The target is a DUF7344 domain-containing protein from Halobacteria, possibly a single domain of it. Its binding site spans helices, strands and the loops between them, and the binder is a nanobody.

Target sequence: MRETERASAVRTADVTPSLDRVFDLLSDRRRRYALYYLNDRGDGVATVGELTDHIAALESREDSTGGESASTGGPETESERKEGIRTELRHVHLPKLAEIGVVEHDQRSDTVRYWSQPSLEEWLEHAEHKEL

Starting nanobody: QLQLVESGGGLVQAGGSMRLSCAASGSSEGYMDGWHRQAPGKQRELVAAIRRRKTTYDDSVKGRFTISRDNTKNTVYLQMNSLKVEDTAVYYCARRGSYPGDNSEYWGQGTQVTVSS

Structure prediction before any mutation:
């Protein structure tokens, strides 16, 4: 009785991430860049390729402005940068976002669907205004 | 229960303009609204989508079509400018749940748009 009732309540609350979860999701620059792109789309859908291109473009802007961007190591080709971004998305960011229900990643079509999370979106949009 | 009713389709000359309307029987809260089209012998494709104030367009219509929403009328519009013969299709409005776990999906009946050369 109590276990079933508690499990039901937890499932209902699981669609709203805690503040700790929100800050954890927003703690990585590339993950923020991916979320900005997804949240700005009216259909909430993008391919991993589109996310990769978006992140690469934002990182290129940082390099041009001389911000905190430190090109790590020696010269990196655009292709090498994009492959690194793509690998990070697939192995780190998308799994983390999918675990809590923020995205669904269809590996066959390589598409990512973003699910609206109003409390996350409030923080995400503020972060976007400060960062970009 | 939720109903979507399209209007505004018809025949138009290439280079012309047309506005489609989709009246919804409920609030847009928690939904994505969109226009899809299906040309003869082709698969239905997304043309434009709107969620809150954020929009997405198919590349073939960017700069020519504009999706918008009037929440006081619960109506979604598609303004189509500089129409081309290849825009000829049946246009459907659709509404899809945007909150996690809401897989609801609603479609209108469709309205024919025919662009003559």
């Amino acid at each position: 009785m109590r276990e079933t009732e508690r499990a039901s309540a937890v499932r209902t609350a699981d669609v709203t991430p805690s503040l700790d979860r929100v800050f954890d999701l927003l703690s990585d620059r590339r993950r923020r860049y991916a979320l900005y792109y997804l949240n700005d789309r009216g259909d909430g859908v993008a391919t991993v390729g589109e996310l990769t291109d978006h992140i690469a473009a934002l990182e290129s802007r940082e390099d041009s402005t001389g911000g905190e961007s430190a090109s790590t190591g020696g010269p990196e080709t655009e292709s090498e940068r994009k492959e690194g971004i793509r690998t990070e998305l697939r192995h780190v960011h998308l799994p983390k976002l999918a675990e809590i229900g923020v995205v669904e990643h269809d590996q066959r079509s390589d598409t990512v669907r973003y699910w609206s999370q109003p409390s996350l979106e409030e923080w995400l949009e503020h972060a976007e205004h400060k960062e970009l | 229960q939720l109903q979507l009713v399209e209007s505004g389709g018809g025949l138009v000359q290439a280079g012309g303009s047309m506005r489609l309307s989709c009246a919804a029987s409920g609030s847009s809260e928690g939904y994505m609204d969109g226009w899809h089209r299906q040309a003869p012998g082709k698969q239905r494709e997304l043309v434009a989508a709107i969620r809150r104030r954020k929009t997405t367009y198919d590349d073939s219509v960017k700069g020519r079509f504009t999706i918008s929403r009037d929440n006081t009328k619960n109506t979604v519009y598609l303004q189509m400018n500089s129409l081309k013969v290849e825009d000829t299709a049946v246009y459907y409005c659709a509404r899809r749940g945007s909150y996690p776990g809401d897989n609801s999906e609603y479609w209108g009946q469709g309205t024919q748009v025919t662009v003559s050369s």

Nothing here is measured: structures and effects on binding alike are computed predictions. Residues are numbered sequentially along each chain, not by an antibody scheme. Every swap is in the nanobody, and each mutant is built from and compared with the current lead, the best design so far.

## Mutant 1

Problem: Thr56 in CDR2 hydrogen-bonds to the backbone of target Gly42 and rests against target Asp43. What would you expect Thr56 to Gln to do to binding?

Solution: Probably weaken it, so the starting design stays. The mutant has no reliable modelled pose, but glutamine may be too long to fit this close to the target loop.

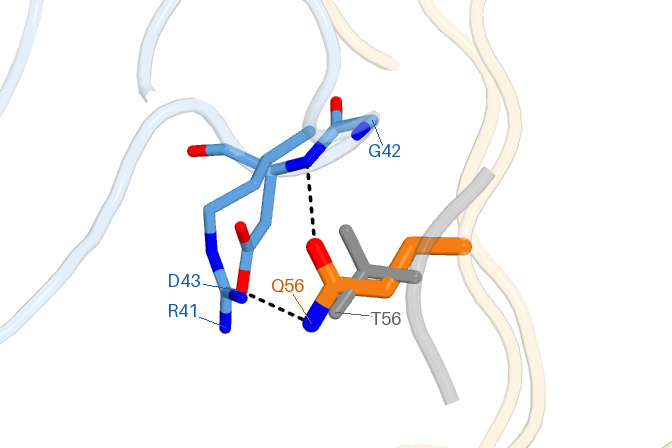
Thr56 to Gln, with the old side chain gray, the new one orange, and target Arg41, Gly42 and Asp43 blue. Only one of the repeated predictions is pictured each time, with dashes for its possible hydrogen bonds; the text follows the consensus of the predictions, so the two can differ.

## Mutant 2

Problem: Pro100 in CDR3 lies against target Val15 and Trp115. If we introduce Pro100 to Val, should the binder improve?

Solution: Yes, a large improvement is expected, and this becomes the current lead. Val100 contacts target Gly101, Val102, Trp115 and Gln117 and forms a backbone hydrogen bond with target Ser116. Unlike proline, valine has a backbone NH to donate, which may help here. Elsewhere, binder Lys54 loses its salt bridge to target Asp40.

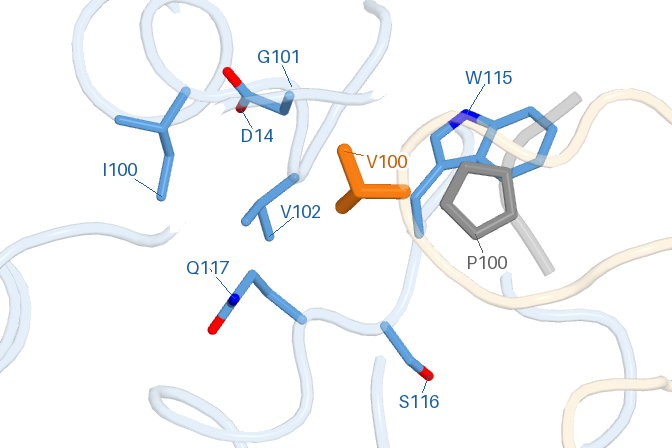
Pro100 to Val, with target Gly101, Val102, Trp115, Ser116 and Gln117.

## Mutant 3

Problem: In CDR2, Ala49 touches target Gly42 and Asp43, while Arg51 hydrogen-bonds to target Asn39 and Ser116 and pairs with target Glu121. Does Ala49 to Thr with Arg51 to Tyr reduce binding?

Solution: Yes, predicted binding falls sharply, and no dependable pose emerges. Tyrosine cannot replace arginine's salt bridge, and threonine may crowd the target loop. Either swap could be responsible.

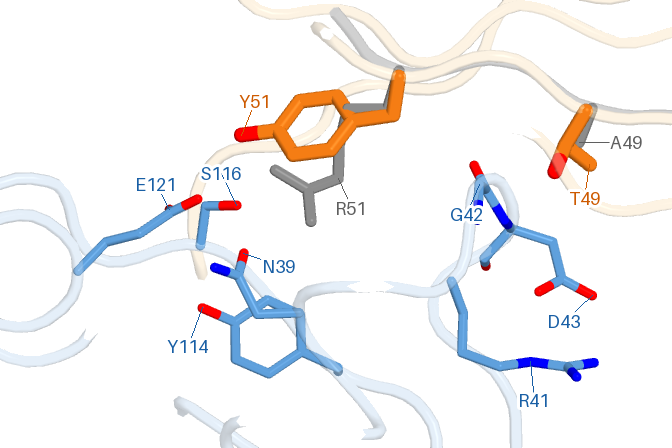
Ala49 to Thr and Arg51 to Tyr, overlaid on the earlier pose, with target Asn39, Asp43 and Glu121.

## Mutant 4

Problem: Met32 in CDR1 contacts target Asp43, and Gly101 in CDR3 grazes target Val10 and Thr12. Can I order Met32 to Ile with Gly101 to Tyr without losing binding?

Solution: No, binding likely drops steeply, and the nanobody's placement is uncertain. Tyrosine may need room or a backbone shape that this loop cannot offer, though this mutant alone cannot separate the swaps.

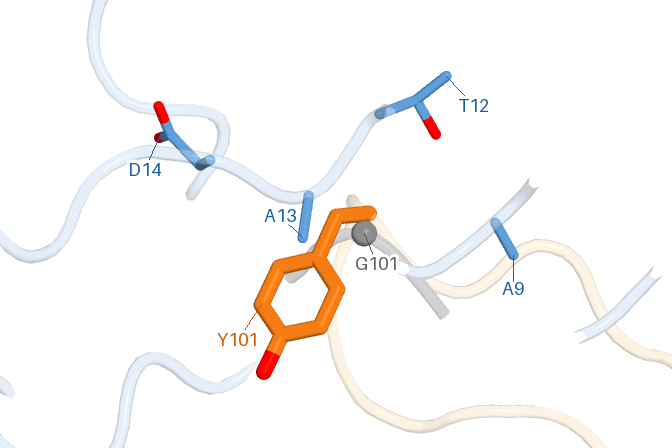
Gly101 to Tyr, overlaid on the earlier pose, with target Ala9, Thr12, Ala13 and Asp14.

## Mutant 5

Problem: Asp102 in CDR3 only brushes target Trp115. What should Asp102 to Trp do to binding, if anything?

Solution: Probably weaken it greatly. No trustworthy pose results, and the light original contact does not explain the loss. The bulky ring might disturb CDR3.

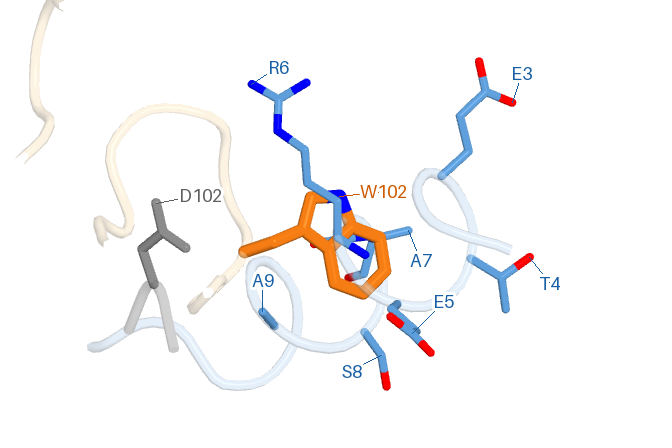
Asp102 to Trp, overlaid on the earlier pose, with target Glu3 through Ala9.

## Mutant 6

Problem: Tyr99 in CDR3 rests on target Ser116 and Pro118. Should we expect Tyr99 to Asp to improve the binder?

Solution: No, expect a steep decline, with the binding geometry unresolved. An aromatic ring suits proline's nonpolar surface, which a short, charged aspartate probably cannot cover.

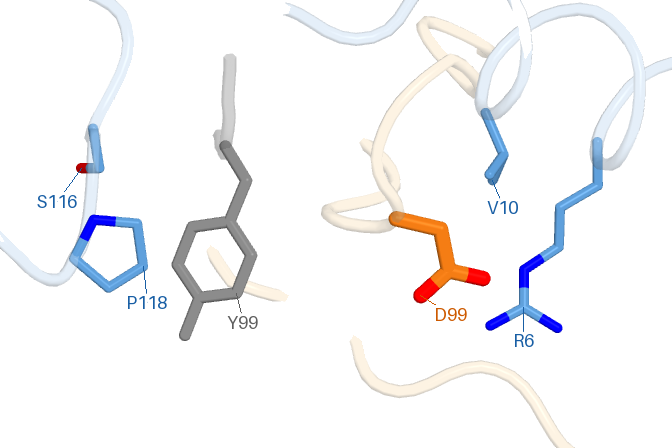
Tyr99 to Asp, overlaid on the earlier pose, with target Ser116 and Pro118.

## Mutant 7

Problem: Arg53 in CDR2 has no lasting target contact. Binder Val100 touches target Gly101, Val102, Trp115 and Gln117 and hydrogen-bonds to target Ser116. Does Arg53 to Asp with Val100 to Pro reduce binding?

Solution: No, predicted binding increases, and both swaps enter the current lead. Pro100 meets target Val15, Trp115 and Gln117. Binder Arg51 gains contact with target Tyr114, binder Lys54 regains its bridge to target Asp40, and binder Thr56 releases target Asp43.

With proline restored, only Asp53 distinguishes this design from the start, so it accounts for the gain over that sequence. It makes no steady target contact, which suggests an indirect effect.

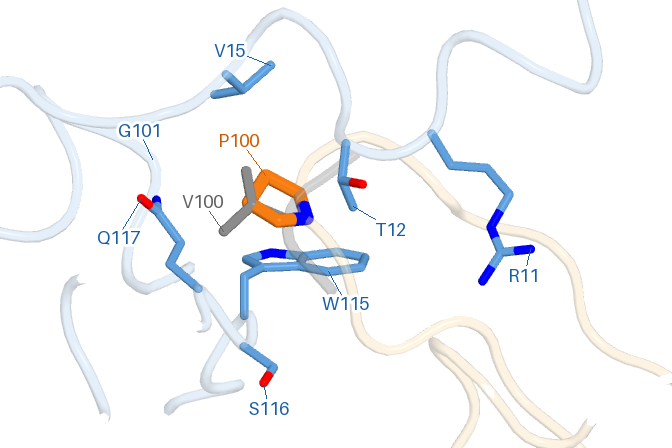
Val100 to Pro, with target Val15, Trp115, Ser116 and Gln117.

## Mutant 8

Problem: Glu29 in CDR1 hydrogen-bonds through its backbone to target Arg11. Can I order Glu29 to Val without worrying about binding?

Solution: No, a large drop is predicted, with no settled pose. A backbone bond need not depend on the side chain, so that contact leaves the loss unexplained. Branched valine may reshape CDR1.

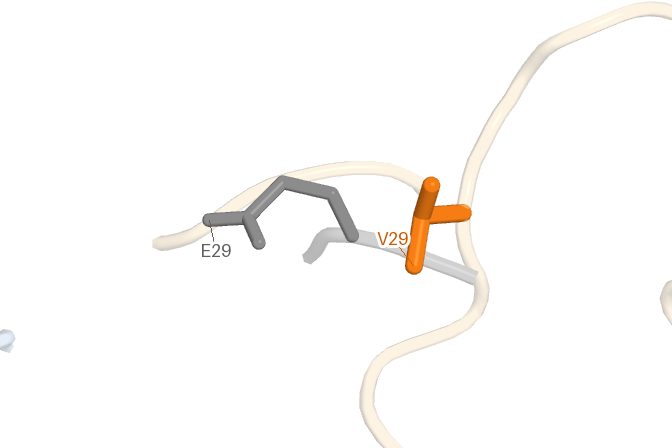
Glu29 to Val, with no target residue close enough to draw.

## Mutant 9

Problem: Tyr99 contacts target Ser116 and Pro118, and Pro100 contacts target Val15, Trp115 and Gln117. What would you expect from Tyr99 to Asn with Pro100 to Lys?

Solution: Probably much weaker binding. Asn99 only skims target Trp115 and Ser116, while Lys100 retains just target Trp115. Together, these polar replacements appear to give up much of CDR3's nonpolar fit.

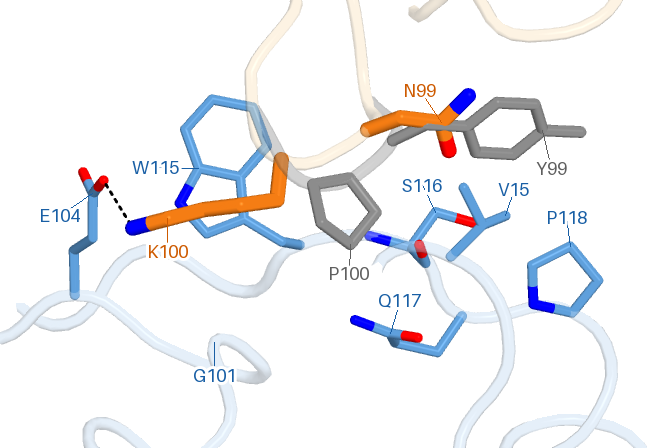
Tyr99 to Asn and Pro100 to Lys, with target Val15, Trp115 and Pro118.

## Mutant 10

Problem: Ile50 in CDR2 scarcely reaches target Gly42. If we introduce Ile50 to His, should the binder improve?

Solution: No, expect a large decline. His50 makes the same faint contact, while binder Pro100 loses touch with target Gln117. The local contacts offer no explanation, but isoleucine may support the nanobody's own fold.

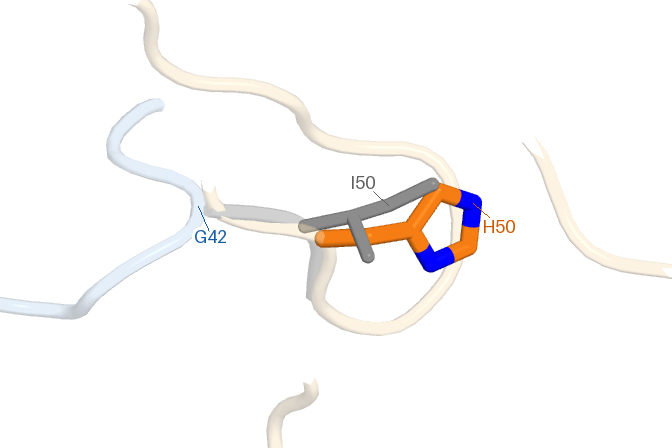
Ile50 to His, with target Gly42.

## Mutant 11

Problem: Arg51 hydrogen-bonds to target Asn39 and Ser116, lies against target Gly42 and Tyr114, and forms a salt bridge with target Glu121. Does Arg51 to Glu reduce binding?

Solution: Yes, a severe reduction is predicted, and the complex cannot be placed reliably. Glutamate lacks arginine's reach and hydrogen-bond donors, and probably repels target Glu121.

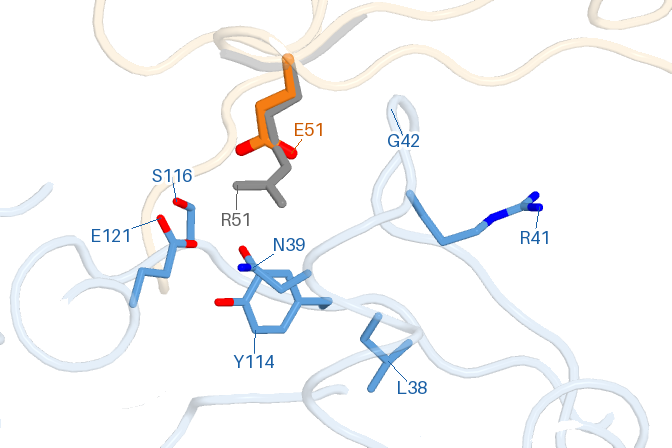
Arg51 to Glu, overlaid on the earlier pose, with target Asn39, Tyr114, Ser116 and Glu121.

## Mutant 12

Problem: Tyr99 covers target Ser116 and Pro118, while Asp102 grazes target Arg11, Arg113 and Trp115. Can I safely order Tyr99 to Asn with Asp102 to Glu?

Solution: No, binding likely falls a long way, and no clear pose emerges. Losing the ring is the likelier cause, given mutant 6, although the longer acid at 102 is not tested alone.

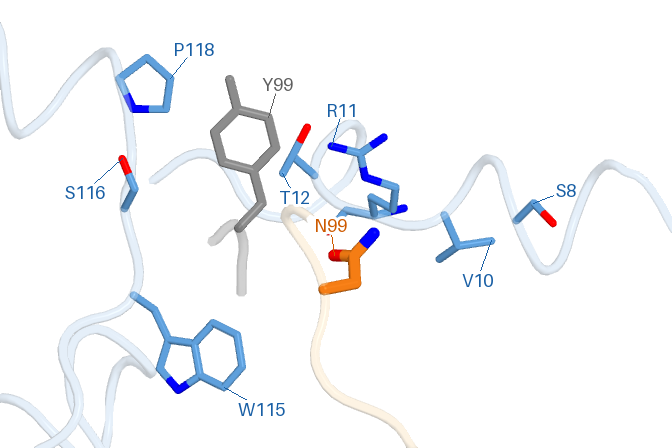
Tyr99 to Asn, overlaid on the earlier pose, with target Trp115, Ser116 and Pro118.

## Mutant 13

Problem: Lys54 in CDR2 leans on target Asp40 and forms a salt bridge with it. What would Lys54 to Asn do to binding?

Solution: Probably weaken it substantially. Asn54 still touches target Asp40 and hydrogen-bonds to the backbone of target Asn39, but this neutral bond apparently cannot replace a positive charge on an acidic surface.

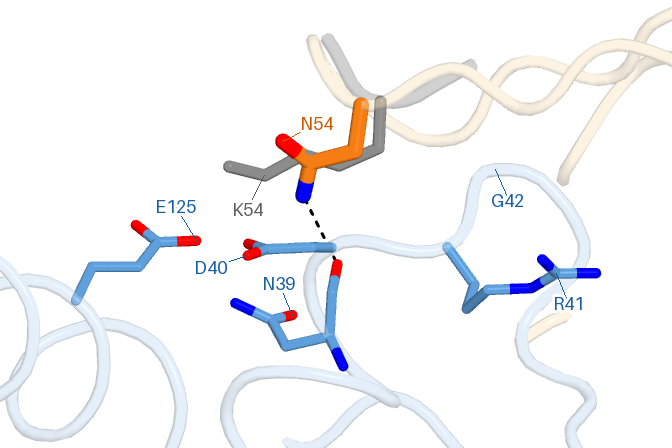
Lys54 to Asn, with target Asn39, Asp40 and Glu125.

## Mutant 14

Problem: Tyr99 sits against target Ser116 and Pro118. Should we expect an improvement from Tyr99 to Gly?

Solution: No, expect a major decline, with the pose left in doubt. Glycine removes the ring's contact surface and may loosen CDR3. It adds no charge, which suggests that the ring itself matters.

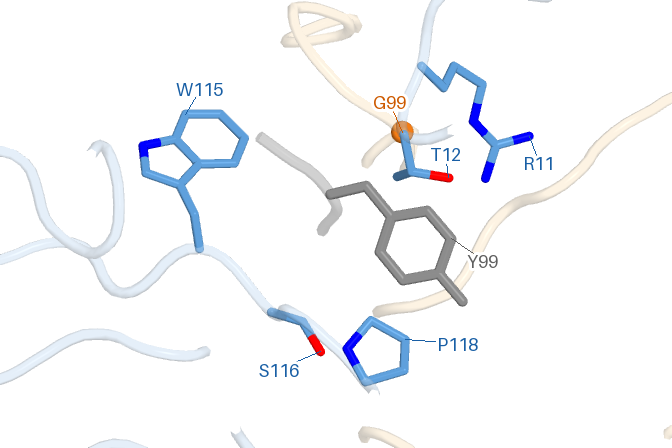
Tyr99 to Gly, overlaid on the earlier pose, with target Trp115, Ser116 and Pro118.

## Mutant 15

Problem: In CDR3, Arg96 hydrogen-bonds to the backbone of target Asp43 and touches the like-charged target Arg113. Binder Gly97 bonds to that arginine through its own backbone. Does Arg96 to Glu with Gly97 to Trp reduce binding?

Solution: Yes, computed binding is far weaker, with no convincing pose. Any attraction between glutamate and target Arg113 may be outweighed by a lost hydrogen bond or by tryptophan's bulk. The effects cannot be separated.

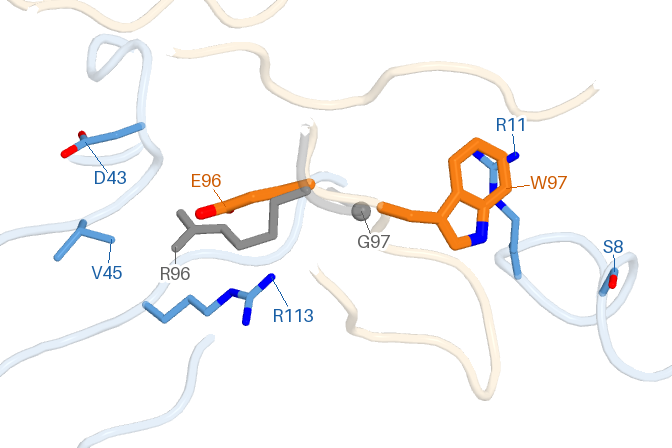
Arg96 to Glu and Gly97 to Trp, overlaid on the earlier pose, with target Asp43 and Arg113.

## Mutant 16

Problem: Arg52 in CDR2 forms salt bridges with target Glu121 and Glu125. Binder Thr56 touches target Arg41 and bonds to the backbone of target Gly42. Can I order Arg52 to Gly with Thr56 to Asp without losing binding?

Solution: No, binding likely drops heavily. Gly52 has no lasting contact. Asp56 keeps the backbone bond and pairs with target Arg41, but sits near the negative target Asp43. Binder Lys54 trades its salt bridge for a bond to the backbone of target Asn39. The lost charge pairs plausibly outweigh the gains.

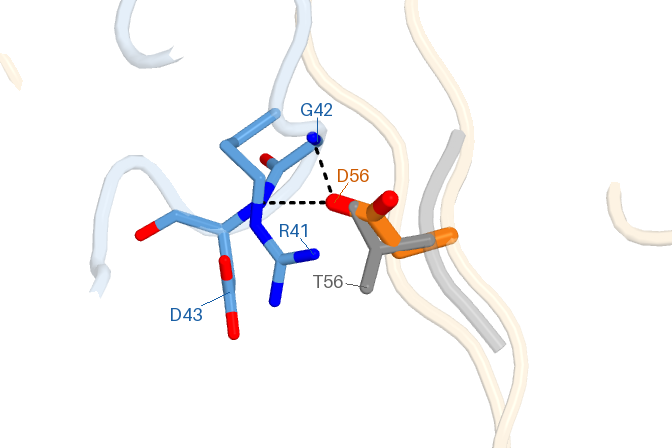
Thr56 to Asp, with target Arg41, Gly42 and Asp43.

## Mutant 17

Problem: Arg52 pairs with target Glu121 and Glu125, and Thr56 meets target Arg41 and Gly42. What would you expect from Arg52 to Tyr with Thr56 to Asn?

Solution: Probably far weaker binding, and the modelled placement is unreliable. Losing arginine's charge would fit both this result and mutant 16, but each also changes Thr56.

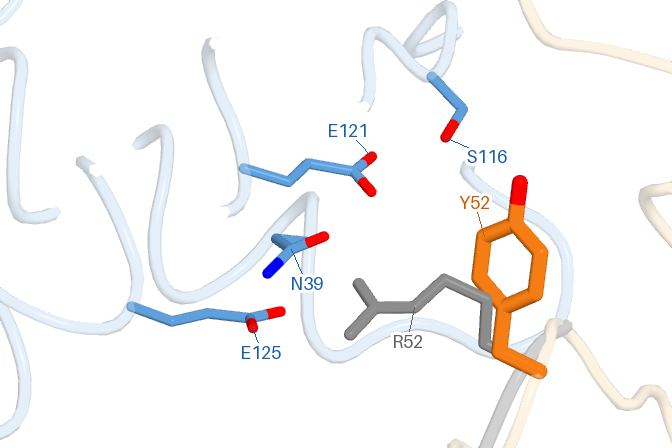
Arg52 to Tyr, overlaid on the earlier pose, with target Glu121 and Glu125.

## Mutant 18

Problem: Met32 rests against target Asp43. If we introduce Met32 to Ile alone, should the binder improve?

Solution: Yes, improvement is expected, and this becomes the current lead. Ile32 keeps that contact. Binder Arg51 now presses against target Asn39 and gains a backbone hydrogen bond with target Gly42, against which binder Thr56 settles as binder Ala49 withdraws. The shorter, branched side chain may seat the target loop better. This also points to Gly101 to Tyr as the trouble in mutant 4, although the lead differs there.

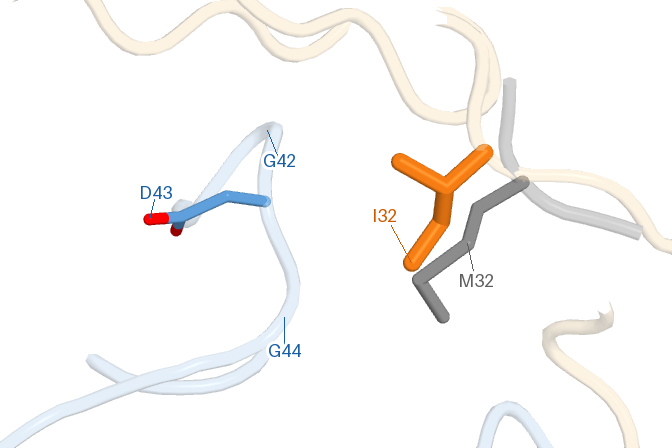
Met32 to Ile, with target Gly42, Asp43 and Gly44.

## What the target wants

The best design overall is mutant 18, which carries Met32 to Ile and Arg53 to Asp. It is predicted to bind far better than the start, with a confidently modelled interface.

Final nanobody: QLQLVESGGGLVQAGGSMRLSCAASGSSEGYIDGWHRQAPGKQRELVAAIRRDKTTYDDSVKGRFTISRDNTKNTVYLQMNSLKVEDTAVYYCARRGSYPGDNSEYWGQGTQVTVSS

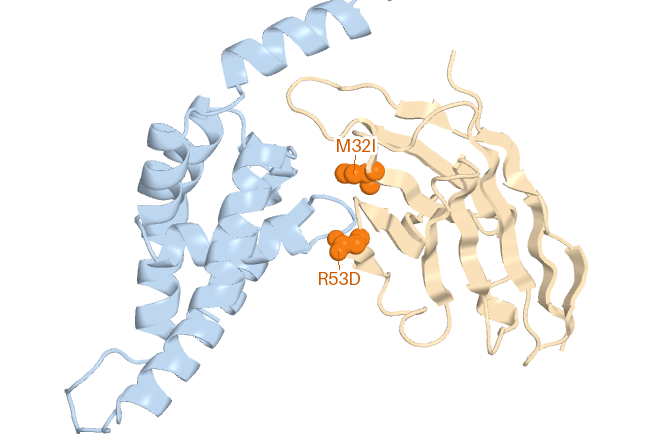
The final complex, with the target pale blue, the binder pale orange, and the side chains that differ from the start as orange spheres.

The predictions favor long, positive CDR2 side chains facing the target's acids: Arg51 for target Glu121, Lys54 for target Asp40 and, less certainly, Arg52 for target Glu121 and Glu125. Position 53, which has no steady contact, does better with aspartate. Around target Gly42 and Asp43, they favor compact Ile32 and Thr56, alongside binder Leu46 and Ala49.

In CDR3, they favor tyrosine's ring at 99 against target Pro118 and a small nonpolar residue at 100 against target Trp115. The final design has proline there, while valine does better alongside Arg53 and is untested with Asp53. Binder Arg96 and Ser98 add hydrogen bonds to the target's backbone.

The predictions argue against removing the paired positive charges, stripping the ring from 99, or adding bulky aromatics at 102 and possibly 97 and 101. They also favor keeping binder Glu29 and Ile50, where sparse target contact does not mean freedom to swap.